# Mutating a minibinder against an exportin-1-like domain

The target is an Exportin-1/Importin-beta-like domain-containing protein from fabid plants, possibly just one domain of it. The site spans helices and adjoining loops.

Target sequence: MKNYISEVIVQLSSNETSFRMERLYVNKLNVTLVQILKHEWPARWRSFIPDLVAAAKTSETICENCMVILKLLSEEVFDFSRGEMTQQKIKELKQSLNSEFQLIHELCLYVLSASQRTELIRATLSTLHAFLSWIPLGYIFESPLLETLLKFFPMPSYRNLTLQCCGS

Starting minibinder, 67 residues: GERPKLMRLRRLLMELVELAIAFIDAGDERRRSAELEAYFAETKAKIARALAEIVRDRARRARASGN

Modelled complex:
Amino acid sequence: MKNYISEVIVQLSSNETSFRMERLYVNKLNVTLVQILKHEWPARWRSFIPDLVAAAKTSETICENCMVILKLLSEEVFDFSRGEMTQQKIKELKQSLNSEFQLIHELCLYVLSASQRTELIRATLSTLHAFLSWIPLGYIFESPLLETLLKFFPMPSYRNLTLQCCGS
Amino acid sequence: GERPKLMRLRRLLMELVELAIAFIDAGDERRRSAELEAYFAETKAKIARALAEIVRDRARRARASGN
């Protein structure tokens, strides 16, 4: 089940035409995949995050859709309107996402530094925003996430503190 | 404590990302760049102050417990 759904997602997101024309269908498949992952990951698909990151590196449209999947998975961990998961399952998913966050962040950093595709950059920032809502506060200080967010913004005039310090 | 200051920092970082997305969504936005630059500068200044408070608080705690 999960392998077939993931193969169709990759096929449909592998080029701009199918990804654009079938966006609503791909989005439904992404939601379905995430619902399966809530039960199957990590125990029955330990390589999911490495596999996702590897697929994302092959094409910008696949990468954009991988960002949507990561965002949906992060949101399931913090969906306050869903009381269906137990606290134990939520903790397990948080721990699994935390253990893989270095890979996820490295992919995001690569996209922000290398991509010229606006939709991919936007999806990447939206996904980082979702992780920020729950990532443990200690990780904010001790991970490269803070430096990445401060460094890659499109407002270079704010990098020169000397100009701002003069106050005149 | 430190927890309220850390929660404020988290909120400021989320706000910074929201501003970056708004800049991207604005597209051809030369007329809005001065307002966005002001918001970025203010948000970065708030982050810098929040970080400085946390670092200062941690240094105080280290001295109090260190010997």

The binder's first helix lies along target residues from Arg122 to Leu150, while its second meets target Phe141, Leu146 and Phe153. All structures and binding effects here are computed, not measured.

Each round mutates the current lead, the best binder so far.

## Round 1: Ala48→Arg

Problem: Does binding go down after Ala48→Arg?

Solution: No, predicted binding rises sharply, making this the current lead. Ala48 has no steady contact, whereas arginine reaches target Leu150, probably using its long hydrocarbon stem. Binder Ile47 also meets that leucine now.

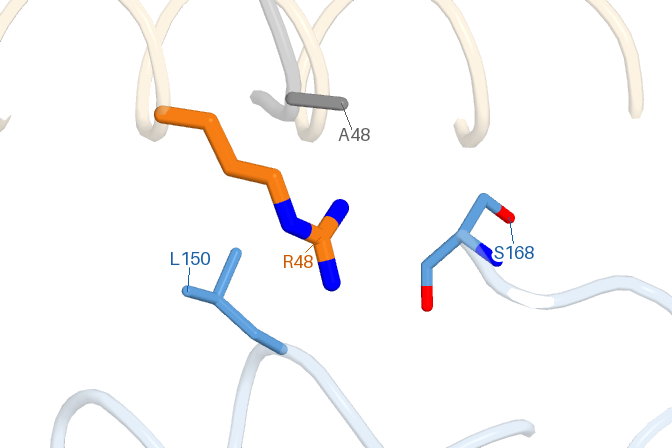
Ala48→Arg beside target Leu150 and Ser168, with the old side chain gray, the new orange and target residues blue. Here and below, any dashes link polar atoms that lie close in one sampled model; a bond that most other predictions lack is treated as absent in the text.

## Round 2: Ile21→Glu

Problem: How does Ile21→Glu fare against the current lead?

Solution: Far worse, by prediction. Isoleucine rests against target Arg122, Leu125 and Ser126; glutamate holds none of them, and the binder sits differently. This spot appears to want a nonpolar group, despite the nearby arginine.

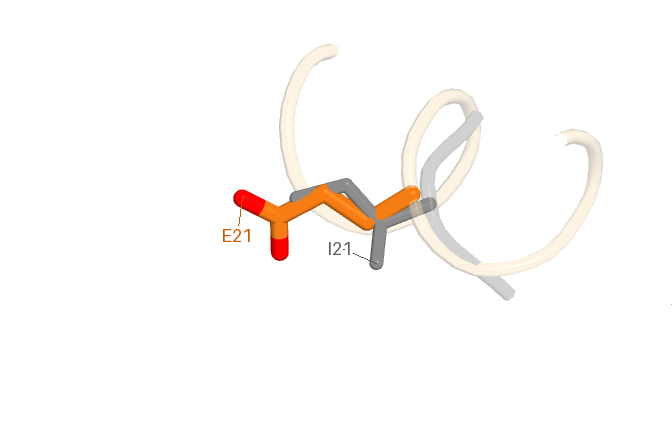
Ile21→Glu, with the old binder overlaid on the new pose.

## Round 3: Leu9→Gly

Problem: Would Leu9→Gly bind better or worse?

Solution: Much worse, in the model. Glycine only grazes target Phe141, which leucine covered. The binder shifts, and its Ile54 loses that ring too. Lost packing and a more flexible helix could both contribute.

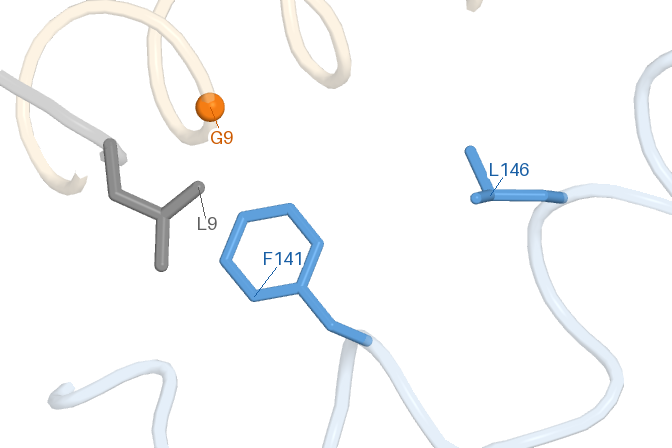
Leu9→Gly beside target Phe141 and Leu146.

## Round 4: Arg10→Tyr, Ile24→Asp, Arg58→Trp

Problem: Do Arg10→Tyr, Ile24→Asp and Arg58→Trp help or hurt?

Solution: They hurt predicted binding badly. Tyr10 finds packing but lacks arginine's hydrogen bonds to the target backbone at Leu132 and Ile135. Asp24 gives up target Arg122 and Pro154, while Trp58 settles against target Phe141 and Glu142. The pose changes, and no single mutation can be blamed.

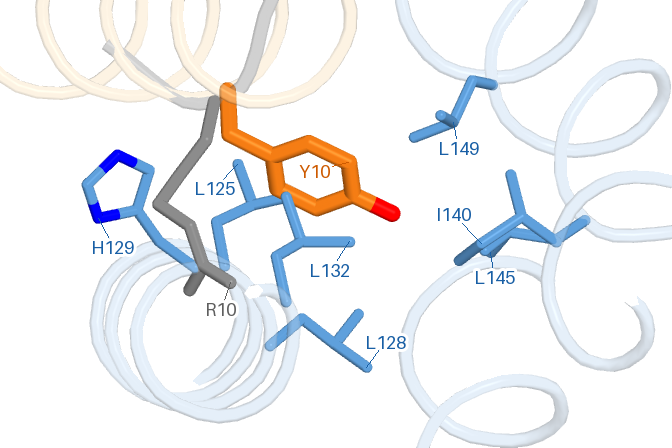
Arg10→Tyr near target Leu125, Leu128, His129 and Leu132, with the old binder overlaid on the new pose.

## Round 5: Glu37→Met

Problem: Does Glu37→Met tighten or loosen binding?

Solution: It tightens predicted binding and joins the current lead. Glutamate only brushes target Phe153, whereas methionine lies against target Pro154. A flexible, nonpolar chain plausibly suits this greasy loop better than a charge.

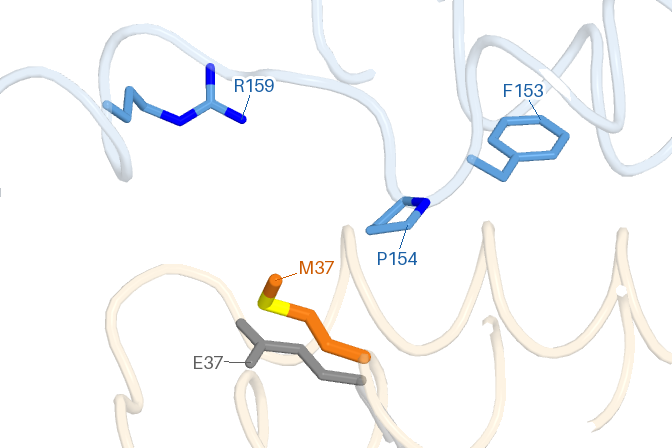
Glu37→Met beside target Phe153, Pro154 and Arg159.

## Round 6: Leu51→His

Problem: Does binding drop after Leu51→His?

Solution: No, it is predicted to stay level, so leucine remains. Histidine keeps target Phe141 but loses target Leu146. Its ring may supply enough packing despite being more polar.

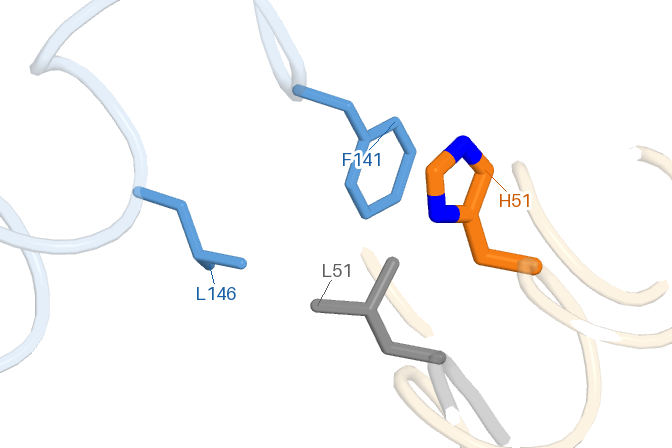
Leu51→His beside target Phe141 and Leu146.

## Round 7: Asp28→Leu

Problem: How does Asp28→Leu compare with the current lead?

Solution: It fares worse in the prediction. Asp28, in a binder loop, skims target Leu163, and leucine finds no lasting partner. The contacts do not explain the decline.

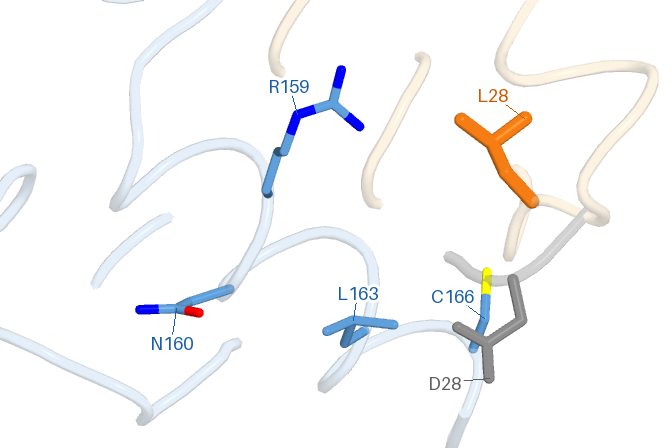
Asp28→Leu near target Arg159, Asn160, Leu163 and Cys166.

## Round 8: Met14→Leu, Leu16→Asp, Phe40→Ile

Problem: Would Met14→Leu, Leu16→Asp and Phe40→Ile together bind better or worse?

Solution: Neither; predicted binding is similar, and the lead stands. Leu14 preserves methionine's contacts with target His129, Leu132 and Ser133. Asp16 largely releases target Leu149 and Phe153, and Ile40 loses target Pro154. New contacts, including binder Val17 against target Leu149, may compensate.

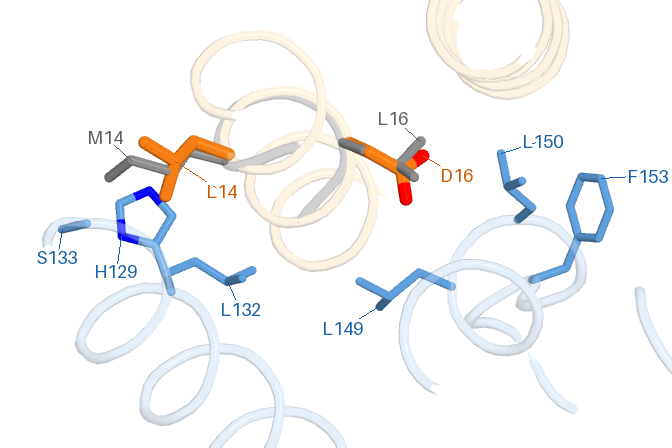
Met14→Leu and Leu16→Asp near target His129, Leu132, Ser133, Leu149 and Phe153.

## Round 9: Phe40→Ile

Problem: Does Phe40→Ile alone help or hurt?

Solution: Neither, by prediction, so the lead is unchanged. Isoleucine loses the ring's contacts with target Phe153 and Pro154, but binder Met37 picks up the former, perhaps covering the gap.

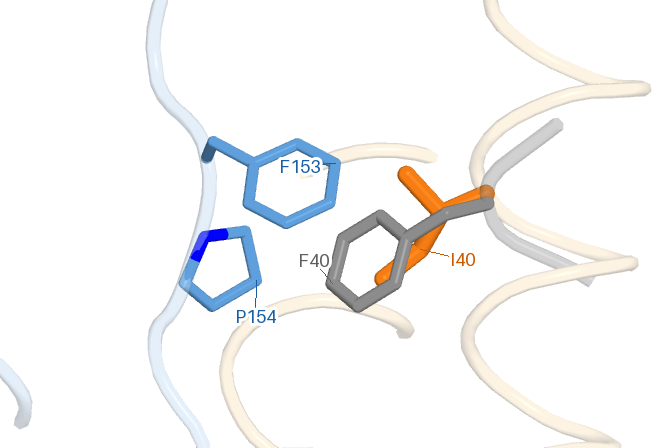
Phe40→Ile beside target Phe153 and Pro154.

## Round 10: Lys44→Ala

Problem: With Lys44→Ala, is binding tighter or looser?

Solution: Seemingly neither, in the model, and lysine stays. Alanine cannot form lysine's hydrogen bonds to the target backbone at Leu150 and Phe153. The binder shifts, bringing its Phe23 and Phe40 against those residues, which may offset the loss.

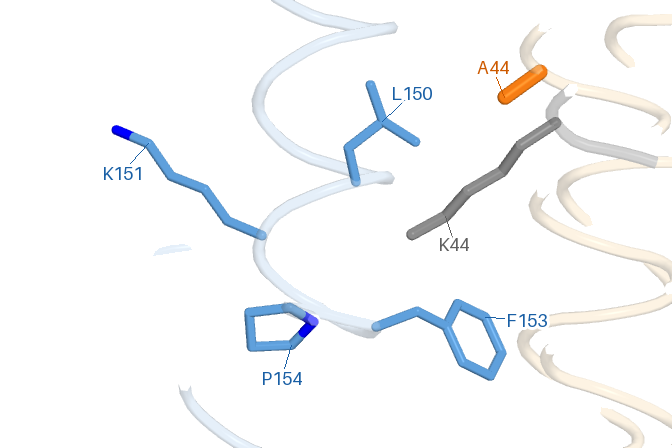
Lys44→Ala near target Leu150, Lys151, Phe153 and Pro154.

## Round 11: Ala20→Phe, Phe23→Leu, Phe40→Ile

Problem: Does binding fall after Ala20→Phe, Phe23→Leu and Phe40→Ile?

Solution: No, predicted binding rises, and all three enter the current lead. Where Ala20 touched target Leu125 and Phe153, Phe20 spans target Leu125, Leu149, Phe152 and Pro154. Leu23 keeps target Pro154 and adds its neighbor Phe153, while Ile40 leaves the interface. Fuller nonpolar packing may explain the gain. Phe40→Ile alone was neutral, but neither other mutation is isolated.

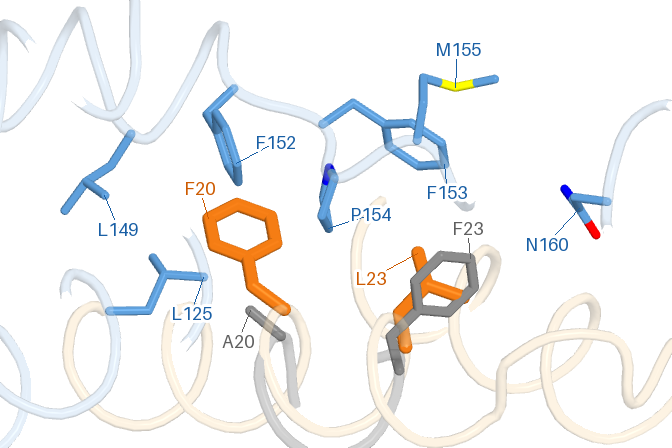
Ala20→Phe and Phe23→Leu near target Leu125, Leu149, Phe152, Phe153 and Pro154.

## Round 12: Phe20→Gln

Problem: How does Phe20→Gln fare?

Solution: About equally in predicted binding, so phenylalanine stays. Glutamine still lies against target Phe152 and Pro154, and hydrogen-bonds to the target backbone at Leu149 and Phe152. Those bonds may replace the lost packing.

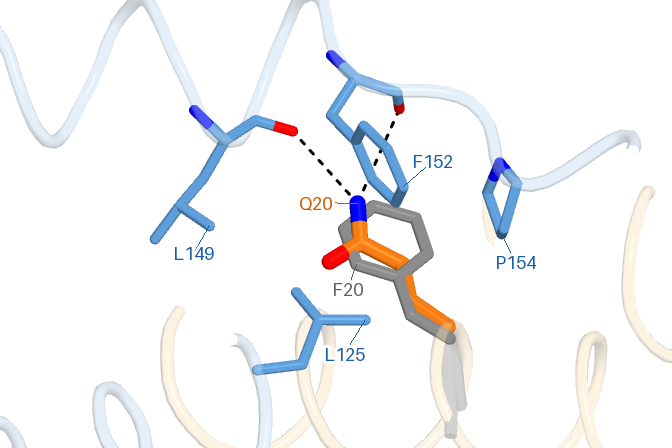
Phe20→Gln among target Leu125, Leu149, Phe152 and Pro154.

## Round 13: Phe20→Met

Problem: Would Phe20→Met bind better or worse?

Solution: About the same, by prediction, and the lead holds. Methionine loses target Leu149 but retains target Leu125, Phe152 and Pro154, suggesting that an aromatic ring is optional.

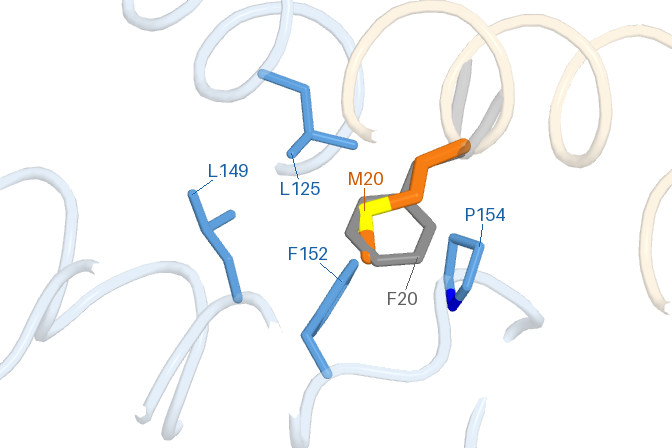
Phe20→Met among target Leu125, Leu149, Phe152 and Pro154.

## Round 14: Met14→Asp, Phe20→Leu, Met37→Phe

Problem: Do Met14→Asp, Phe20→Leu and Met37→Phe help or hurt?

Solution: They hurt predicted binding. Asp14 hydrogen-bonds to target His129 but abandons target Leu132 and Ser133. Leu20 loses target Leu149 and Pro154, while Phe37 adds target Tyr158. Thinner packing along the first helix may outweigh the gains, though the effects cannot be separated.

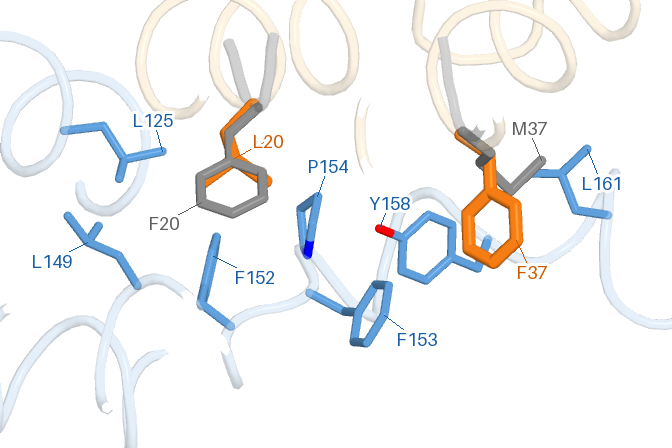
Phe20→Leu and Met37→Phe near target Leu125, Phe152, Phe153 and Tyr158.

## Round 15: Leu9→Met, Lys44→Arg, Leu51→Asp

Problem: Do Leu9→Met, Lys44→Arg and Leu51→Asp tighten or loosen binding?

Solution: They loosen it greatly, in the model. Met9 and Asp51 both lose target Phe141. Arg44 stays against target Leu150 without lysine's backbone hydrogen bonds. Uncovering the ring and placing a charge against target Leu146 are plausible causes, neither tested alone here.

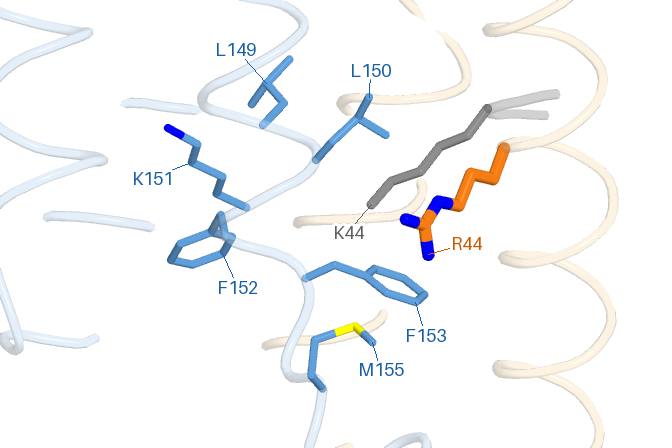
Lys44→Arg near target Leu150, Phe152 and Phe153.

## Round 16: Leu23→Lys

Problem: Does binding go down after Leu23→Lys?

Solution: No, predicted binding stays level, and leucine is kept. Lysine loses target Phe153 but still meets target Pro154, probably through its hydrocarbon stem.

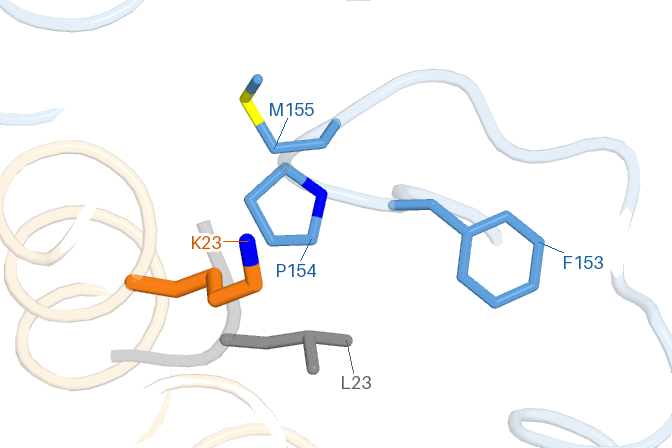
Leu23→Lys beside target Phe153, Pro154 and Met155.

## What this target wants

The best design carries Ala20→Phe, Phe23→Leu, Glu37→Met, Phe40→Ile and Ala48→Arg. It is predicted to bind far better than the start, with a confidently modelled interface.

Final sequence: GERPKLMRLRRLLMELVELFIALIDAGDERRRSAELMAYIAETKAKIRRALAEIVRDRARRARASGN

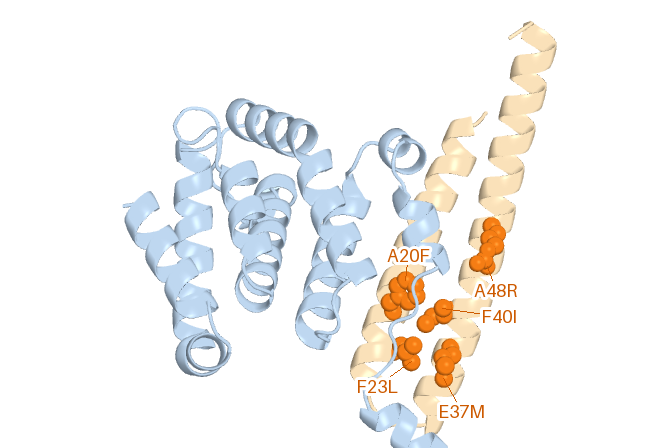
The final complex, with the target pale blue, the binder pale orange and side chains that differ from the start as orange spheres.

The predictions favor a largely nonpolar binder face: Leu9 against target Phe141, Ile21 against target Leu125, and methionine or leucine at 14 beside target Leu132. They also favor long side chains on the second helix, with Arg48 reaching target Leu150 and Met37 the target's Phe153–Pro154 loop. Binder Arg10 and Ile24 look worth keeping, though they were only changed together.

Binder position 20 accepts phenylalanine, methionine or glutamine, 51 accepts leucine or histidine, and 23, 40 and 44 allow some variation. The predictions argue against glycine at 9, glutamate at 21 and leucine at 28. Less certainly, since the evidence comes from combined mutations, they also disfavor aspartate at 14, 24 or 51.